# Design review: a nanobody against copper resistance protein CopB

The target is copper resistance protein CopB from Alphaproteobacteria.

Target sequence: MESAEVQALYSRAVGVYTDLQVGVRQDVEPYGRTYATVGFESLLPYWFDVEGAAFLSTKGDLLARLEGTYDLRLTNRLILQPRAELNFAAQSTPETRTGSGLSNAELGLRLRYEIRREFAPYIGVSWDRKAGKTADYARARGEDIEATSVVVGIKAFF

Starting nanobody, numbered sequentially rather than by an antibody scheme: QVQLVESGGGLVQAGGSLRLSCAASGRTFDIIATGWFRQAPGKERDIVAAIRSGTDYTYYADSVKGRFTISRDNAKNTVYLQMNSLKPEDTAVYYCNAAVYYRRNGEKYESWGQGTQVTVSS

Folding the sequences together gives this model.
């Protein structure tokens, strides 16, 4: 995964559980591009966290991203968290090797153990796949179009 | 960490009133929304009412609009649910929920109280 992006967003409540966001996305690697961003984040219901955004570049590229996670509490301390991210483009952009339609998807599943609410190690698996013409661009360069990973980490806050 | 303690439940005749209280302690500044949920036997836990911290935004389920009022006392870190014109179908365990947003990593978590029983007899 040799890409990097940075976002600066202003977020404002528009409901009890919903924020609307506007801002700027700057892709750094492998290709520099600047996007205006509009998006939302909503917790519905009981920690089904949904985020969506649309991005419009200075060169007219229109992208979209949809993310979701859900905390399924199995016991007082164990949480199973399915995760998904989908990325879309309205157009093919050979310069960034991005095809129209679904560009890639990530699916994940994490098992988190809450030692305390603010300290919870987790283990999980993640599957990433490029799709459609985006995958075709990757194949033409001899790159893998999918990967499966084991992930470990800690959810912590202070 | 946020701890929530509910109070105010009990047995009441139809048409009566109760006020539920949800006192929050701990990292209460990080609470973005507080809500009341209820669960009747054999049913899903459903939202009843909610209030967004620092704003006028409130939410009420259709079944309670006009009868229930959610409010907040910031000095006491307490959210109230005033329940008027109670009906037998309001019988449920009522839970307080806090949605908490941890800015450092964008992580969200929730805290639930233990619940308080409300029983409305006909």
């Amino acid at each position: 995964m040799e890409s990097a992006e940075v976002q600066a967003l202003y977020s404002r409540a528009v409901g009890v559980y919903t924020d609307l966001q506007v801002g700027v996305r700057q892709d750094v690697e492998p290709y520099g591009r600047t996007y205006a961003t509009v998006g939302f984040e909503s917790l519905l219901p009981y920690w089904f966290d949904v985020e969506g955004a649309a991005f419009l570049s200075t060169k007219g590229d229109l992208l979209a991203r949809l993310e979701g996670t859900y905390d399924l509490r199995l016991t007082n301390r164990l949480i199973l968290q399915p995760r998904a991210e989908l990325n879309f483009a309205a157009q093919s952009t050979p310069e960034t090797r991005t095809g129209s339609g679904l560009s890639n998807a990530e699916l994940g599943l994490r098992l988190r153990y809450e030692i305390r609410r603010e300290f919870a190690p987790y283990i999980g698996v993640s599957w990433d796949r490029k799709a459609g013409k985006t995958a075709d661009y990757a194949r033409a360069r001899g790159e893998d179009i999918e990967a499966t990973s084991v992930v470990v980490g800690i959810k912590a806050f202070f | 960490q946020v701890q929530l303690v509910e109070s105010g439940g009990g047995l009441v005749q139809a048409g009566g009133s109760l006020r539920l209280s949800c006192a929050a302690s701990g990292r209460t500044f990080d609470i973005i929304a507080t809500g009341w949920f209820r669960q009747a036997p054999g049913k899903e836990r459903d939202i009843v009412a909610a209030i967004r911290s620092g704003t006028d935004y409130t939410y009420y389920a259709d079944s309670v609009k006009g009868r229930f009022t959610i409010s907040r006392d910031n000095a006491k870190n307490t959210v109230y649910l005033q329940m008027n014109s109670l009906k037998p179908e309001d019988t449920a365990v009522y839970y307080c929920n806090a949605a908490v947003y941890y800015r450092r990593n964008g992580e969200k978590y929730e805290s639930w109280g233990q619940g308080t029983q409300v029983t409305v007899s006909s």

All structures and outcomes here are computed rather than measured, and real binding may differ.

## 1. Isoleucine in place of Gly35

Judged against the starting design, the first incumbent, isoleucine in place of Gly35 is predicted to diminish binding. This CDR1 glycine only grazes target Tyr17, and the mutant has no reliable docked position. A branched side chain probably takes up room that the tyrosine needs. Gly35 stays.

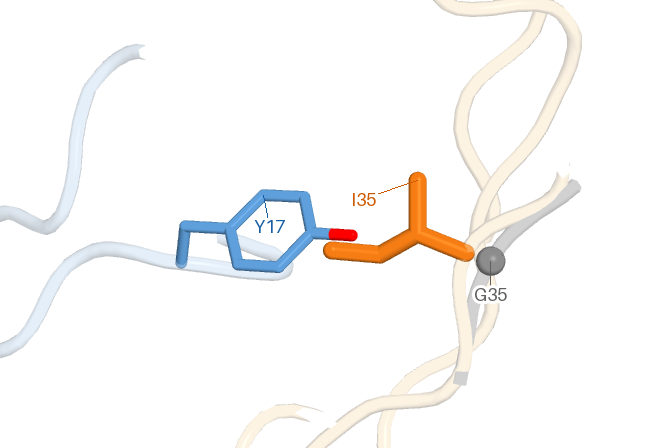
Isoleucine (orange) in place of Gly35 (gray), overlaid on the incumbent's pose, with target Tyr17 (blue). Dashes in these pictures mark polar contacts in a single prediction; the text follows the consensus of the predictions, so the two can differ.

## 2. Lysine in place of Thr58

Lysine in place of Thr58 is expected to leave complex formation essentially unaffected. Both residues at this CDR2 position merely brush target Val16, which suggests that the added length and charge point toward solvent. The incumbent keeps Thr58.

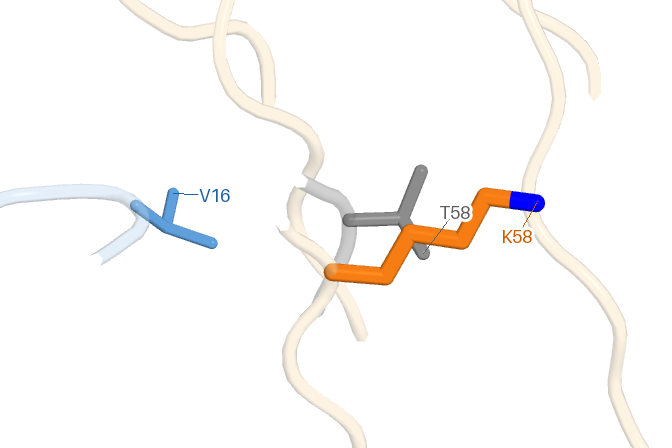
Lysine in place of Thr58, beside target Val16.

## 3. Substitutions at Tyr57, Thr58 and Ser111

With asparagine in place of Tyr57, serine in place of Thr58 and aspartate in place of Ser111, the modelled interface becomes far weaker. In CDR2, Tyr57 lies across target Ala13, Val14 and Gly15, while Thr58 is peripheral, and Ser111 in CDR3 has no lasting contact. The mutant cannot be placed with confidence and is dropped. Losing the broad aromatic ring is a plausible cause, although the substitutions are not separated.

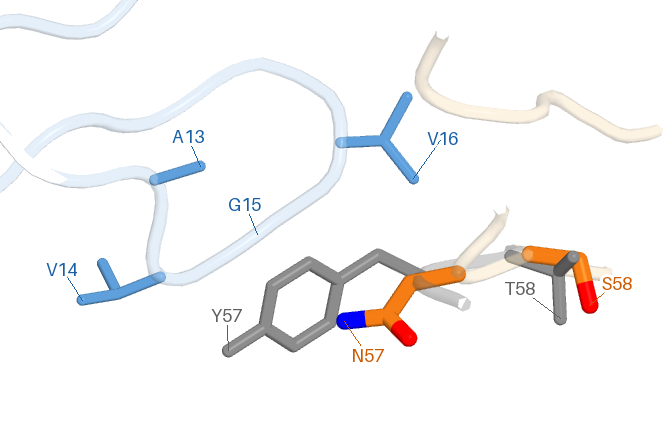
Asparagine in place of Tyr57 and serine in place of Thr58, overlaid on the incumbent's pose, with target Ala13 through Val16.

## 4. Phenylalanine in place of Ala33

My reading of the prediction is that phenylalanine in place of Ala33 greatly weakens binding. The methyl group of this CDR1 alanine rests against target Tyr17, and with phenylalanine no convincing complex forms. Aromatic rings can stack well, but there seems to be too little room here. Ala33 is retained.

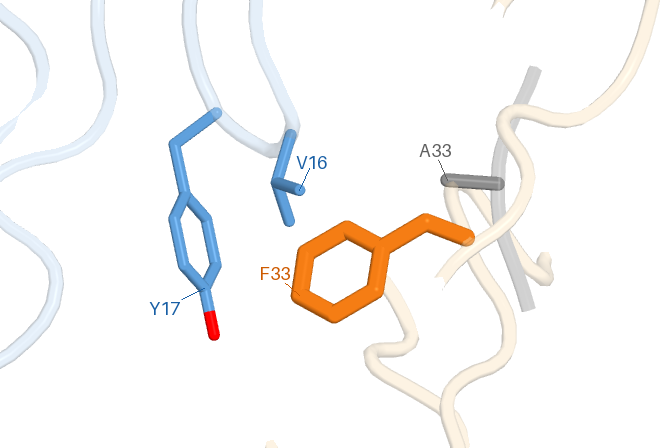
Phenylalanine in place of Ala33, with target Val16 and Tyr17.

## 5. Tyrosine in place of Ala33

Given tyrosine in place of Ala33, the binder is predicted to bind far worse. The alanine's fit against target Tyr17 again gives way to an uncertain placement. Since the ring fares badly with or without a hydroxyl, bulk is the likely problem. The incumbent stands.

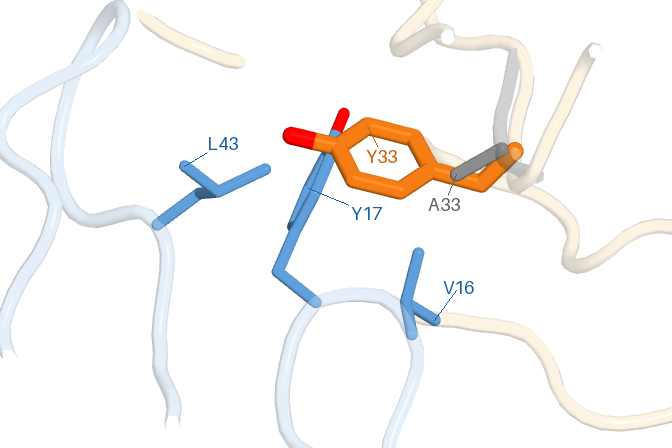
Tyrosine in place of Ala33, overlaid on the incumbent's pose, with target Val16, Tyr17 and Leu43.

## 6. Valine in place of Ile32

Compared with the incumbent, valine in place of Ile32 brings no appreciable change in predicted binding. Neither side chain at this CDR1 position steadily engages the target. Elsewhere, binder Lys108 gains contact with target Asp49 and a salt bridge to Glu51, without evident benefit. The substitution is not carried forward.

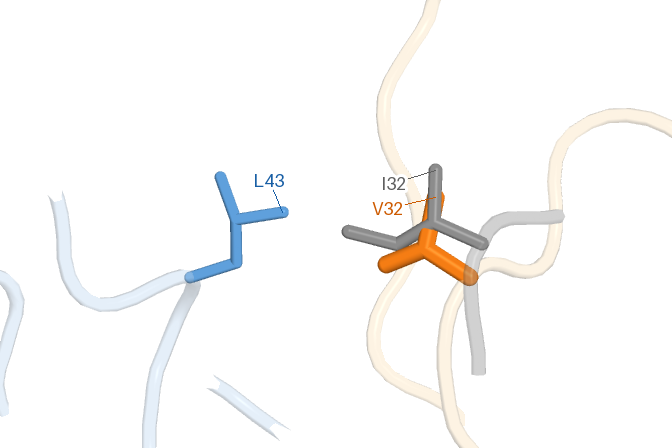
Valine in place of Ile32, with target Leu43.

## 7. Tyrosine in place of Arg52

Tyrosine in place of Arg52 is expected to strongly disfavor complex formation. This CDR2 arginine lies against target Ala13 and Val16, hydrogen-bonds to the backbone of Gly15 and Val16, and forms a salt bridge with Asp19. The mutant finds no dependable binding mode, probably because tyrosine supplies neither the positive charge nor the spread of hydrogen-bond donors. Arg52 stays.

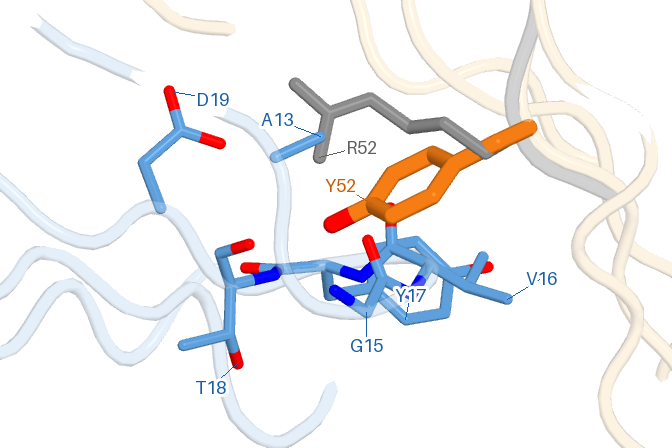
Tyrosine in place of Arg52, overlaid on the incumbent's pose, with target Ala13 and Gly15 through Asp19.

## 8. Substitutions at Tyr57, Tyr102 and Lys108

With leucine in place of Tyr57 and serine in place of both Tyr102 and Lys108, the predicted interface becomes weaker. Besides the CDR2 ring, this removes well-connected CDR3 side chains. Tyr102 rests on target Phe157 and Phe158 and hydrogen-bonds to the latter's backbone, while Lys108 pairs with target Glu41 and leans on Leu43. Serine is probably too short for either role, but the mutant's placement is uncertain and no single substitution can be blamed. None is kept.

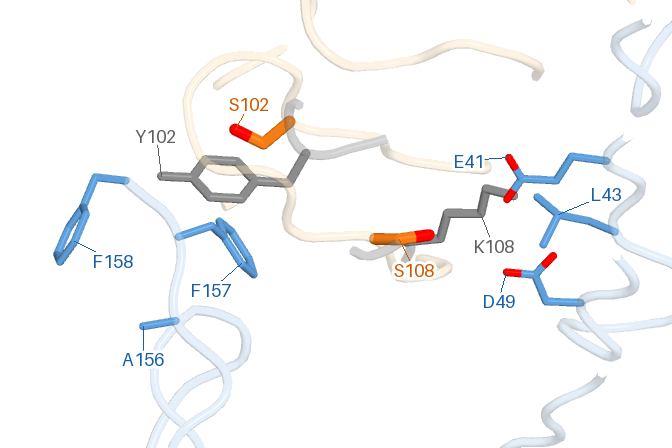
Serine in place of Lys108 and Tyr102, overlaid on the incumbent's pose, with target residues including Glu41, Leu43, Phe157 and Phe158.

## 9. Glutamine in place of Glu110

My expectation is that glutamine in place of Glu110 strengthens binding. The CDR3 glutamate lies against target Trp47 and hydrogen-bonds to it, whereas the glutamine bonds through its backbone to target Arg117. Binder Ile47 gains a backbone hydrogen bond to target Tyr46, binder Ala99 meets target Tyr17, and binder Asn105 bonds to the backbone of target Ala156. Binder Lys108 leaves target Leu43.

Removing a negative charge may suit a surface bearing Glu41, Asp49 and Glu51, though the scattered changes leave the cause open. This mutant becomes the incumbent.

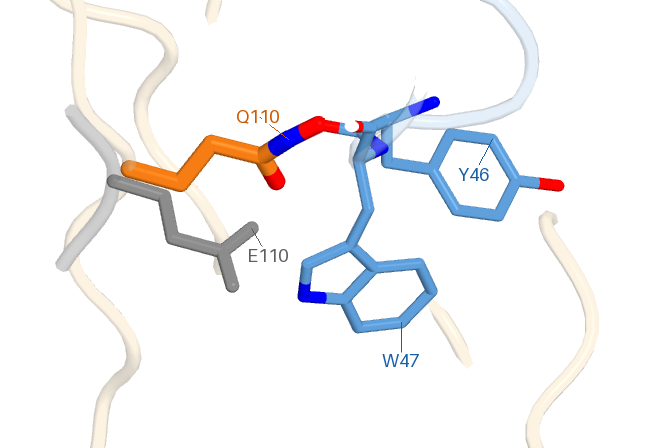
Glutamine in place of Glu110, with target Tyr46 and Trp47.

## 10. Arginine in place of Gly35

If the binder is given arginine in place of Gly35, it is expected to bind far worse. Glycine sits just within reach of target Tyr17, and arginine leaves the complex poorly defined. As isoleucine also does harm, the position appears to lack room for a large side chain, charged or hydrophobic. Glycine remains.

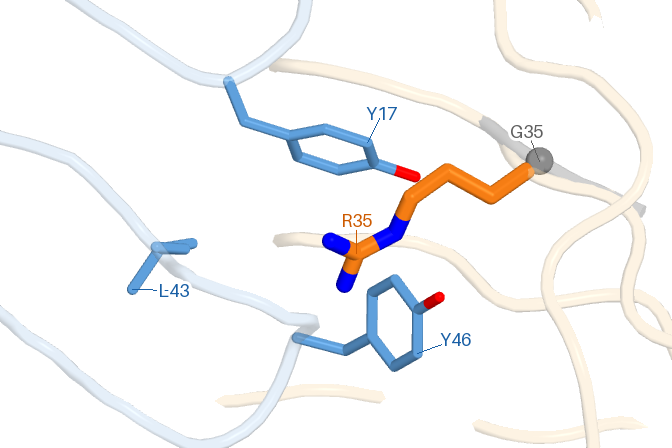
Arginine in place of Gly35, overlaid on the incumbent's pose, with target Tyr17, Leu43 and Tyr46.

## 11. Leucine in place of Arg104

Judged against the incumbent, leucine in place of Arg104 leaves computed binding about the same. The CDR3 arginine skims target Phe158, and leucine makes no persistent contact. Binder Gln1 also loses touch with target Arg117. These contacts appear to contribute little, and Arg104 is kept.

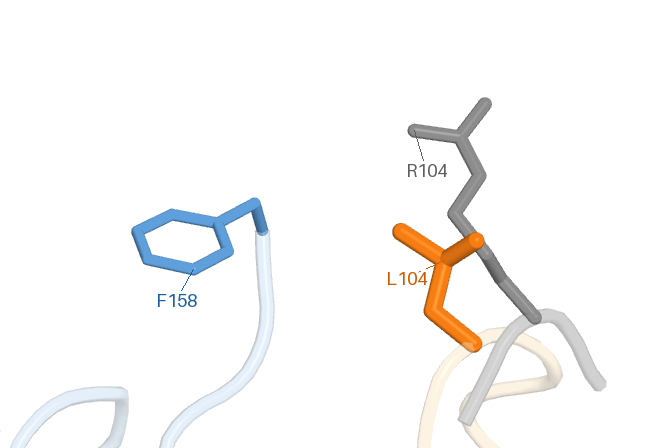
Leucine in place of Arg104, with target Phe158.

## 12. Valine in place of Tyr57

Valine in place of Tyr57 is predicted to disfavor complex formation. In this incumbent the tyrosine spans target Ala13 through Val16, while valine reaches only Gly15 and Val16. Binder Ala50 picks up target Val16, but binder Ile47 loses target Tyr17 and Tyr46, and binder Arg52 loses a hydrogen bond to the backbone of target Thr18. This stretch of small residues seems to need a broad ring to cover it. Tyr57 stays.

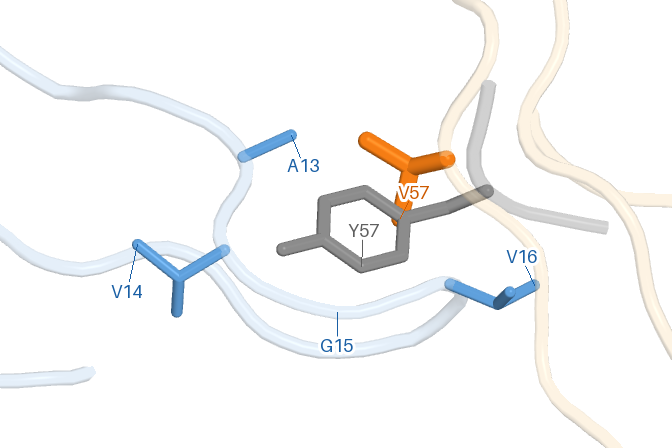
Valine in place of Tyr57, with target Ala13 through Val16.

## 13. Tyrosine in place of Ala50

With tyrosine in place of Ala50, the computed interface becomes much weaker. Ala50, in CDR2, sits against target Tyr17, and the mutant has no trustworthy placement. As at binder positions 33 and 35, added bulk probably crowds the target's ring. The substitution is discarded.

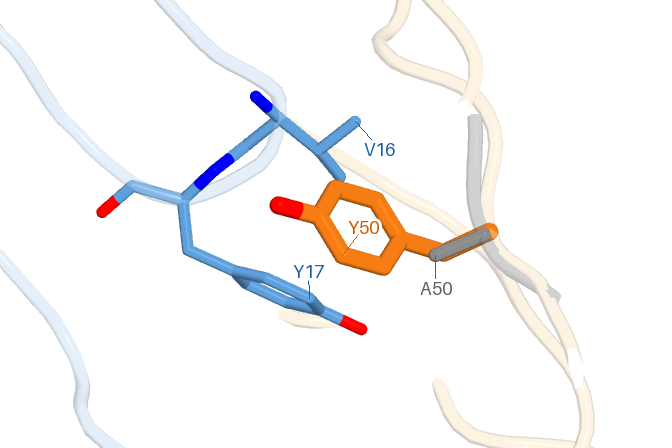
Tyrosine in place of Ala50, overlaid on the incumbent's pose, with target Val16 and Tyr17.

## 14. Substitutions at Arg52, Tyr57 and Arg104

I expect that valine in place of Arg52, histidine in place of Tyr57 and phenylalanine in place of Arg104 together weaken binding severely. No credible complex emerges. Valine cannot reproduce Arg52's bonds to target Asp19 and the nearby backbone, and histidine offers target Ala13 through Val16 a smaller ring. The single mutants point to these CDR2 changes more than to position 104, though that remains an inference. The incumbent is unchanged.

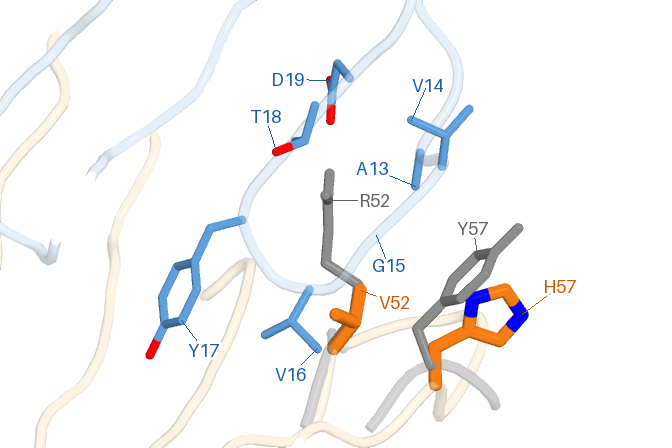
Valine in place of Arg52 and histidine in place of Tyr57, overlaid on the incumbent's pose, with target Ala13 through Asp19.

## 15. Substitutions at Ala33, Tyr102 and Asn105

Given proline in place of Ala33, aspartate in place of Tyr102 and serine in place of Asn105, the binder is predicted to bind worse. Proline preserves the contacts with target Val16 and Tyr17. Aspartate keeps target Phe157 but loses Phe158, and serine trades the hydrogen bond to target Ala156 for contact with Phe157.

Elsewhere the binder gains contacts with target Glu118 and Trp47 and sheds some with Tyr46, Ala13 and Tyr17. A looser hold on the end of the target chain may explain the result, but no substitution is isolated. All are dropped.

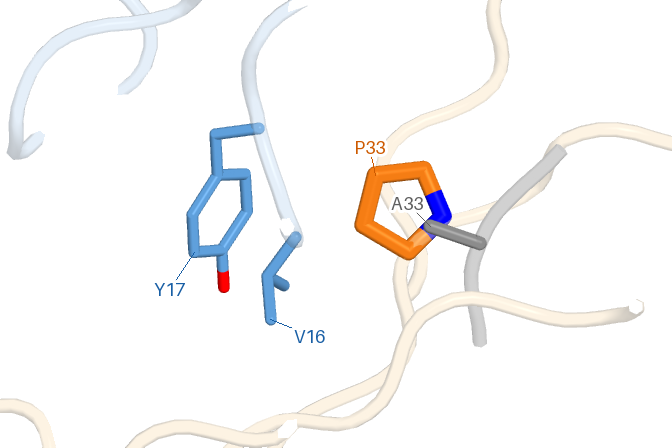
Proline in place of Ala33, with target Val16 and Tyr17.

## 16. Arginine in place of Tyr101

Relative to the incumbent, arginine in place of Tyr101 confers improved predicted binding. The CDR3 tyrosine has no stable partner, whereas arginine forms a salt bridge with target Glu41. Binder Arg104 also settles against target Phe158. A long cationic side chain apparently lets an idle position reach the acidic patch. The new incumbent carries Arg101 and Gln110.

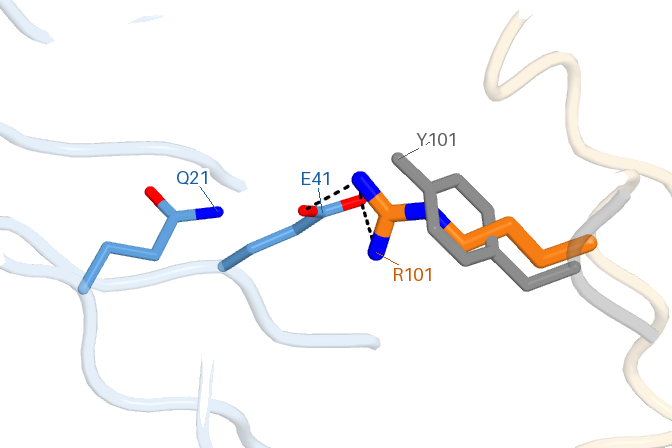
Arginine in place of Tyr101, with target Gln21 and Glu41.

## 17. Substitutions at Arg104, Asn105 and Gln110

Serine in place of Arg104, threonine in place of Asn105 and asparagine in place of Gln110 are together expected to disfavor complex formation. Serine swaps packing against target Phe158 for a hydrogen bond to its backbone. Threonine meets target Phe157 but gives up Asn105's contacts with target Ala156 and Phe158. Asparagine rests on target Trp47, where glutamine only skirts Leu43, Tyr46 and Arg117, and binder Tyr109 engages target Arg117.

Reduced packing on Phe158 may outweigh these gains, but the contacts do not settle it. The incumbent stands.

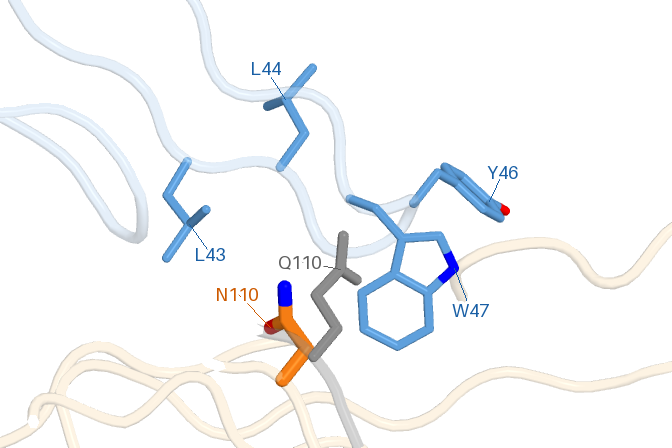
Asparagine in place of Gln110, with target Leu43, Leu44, Tyr46 and Trp47.

## 18. Substitutions at Tyr57, Tyr59 and Asn97

With tryptophan in place of Tyr57, valine in place of Tyr59 and arginine in place of Asn97, the predicted interface becomes far stronger. Tryptophan covers target Ala13 through Gly15 but relinquishes Val16. Nearby in CDR2, valine fits against target Val16 and Tyr17, where Tyr59 only brushes Val16. In CDR3, arginine reaches target Trp47, which the shorter asparagine does not.

Binder Ala99 also meets Trp47, and binder Arg104 and Asn105 form backbone-to-backbone hydrogen bonds with target Phe158. Binder Ala33 loses target Tyr17, and binder Arg52 loses its hydrogen bond to target Val16. Better packing around the target's aromatic residues is a plausible explanation, but the credit belongs to the set, which is carried forward whole.

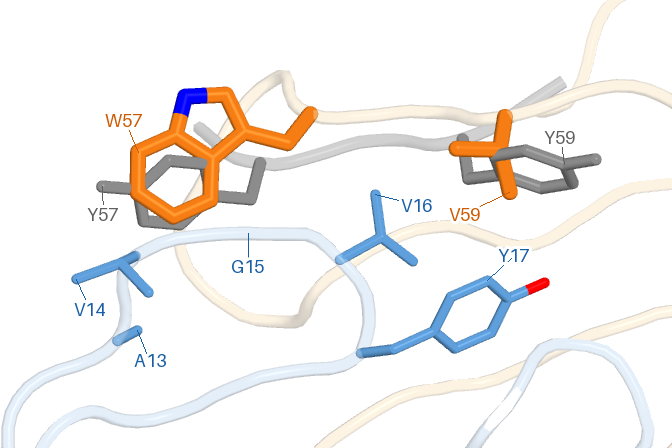
Tryptophan in place of Tyr57 and valine in place of Tyr59, with target Ala13 through Tyr17.

## The resulting design and what CopB asks of a binder

Mutant 18 is the best overall, combining Trp57, Val59, Arg97, Arg101 and Gln110. Its interface is modelled with confidence, and it is predicted to bind far better than the starting design.

Final sequence: QVQLVESGGGLVQAGGSLRLSCAASGRTFDIIATGWFRQAPGKERDIVAAIRSGTDWTVYADSVKGRFTISRDNAKNTVYLQMNSLKPEDTAVYYCRAAVRYRRNGEKYQSWGQGTQVTVSS

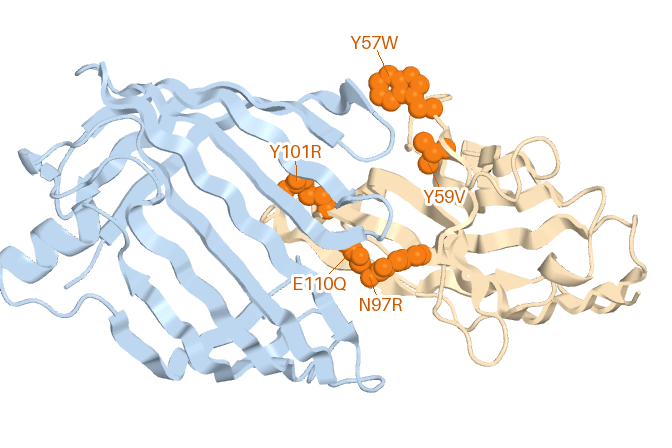
The whole final complex, with the target pale blue, the binder pale orange and the side chains that differ from the start as orange spheres.

In CDR2, the predictions favor arginine at 52 for target Asp19 and the adjacent backbone, and a large aromatic at 57 to cover target Ala13 through Gly15. Binder Val59, against target Val16 and Tyr17, and Arg97, against target Trp47, are supported only in combination with Trp57.

In CDR3, they favor positive charge facing the acidic patch: Arg101 pairs with target Glu41, and Lys108 with target Glu41, Asp49 and Glu51. Glutamine is preferred to glutamate at 110. Binder Tyr102 and Asn105 hold target Ala156 through Phe158 and appear worth keeping, though that evidence comes from combined substitutions.

The single substitutions tried at binder positions 32, 58 and 104 make little predicted difference. The changes to avoid are replacing Arg52, shrinking the ring at 57, and putting bulky side chains at 33, 35 or 50, where small residues seem to leave room for target Tyr17.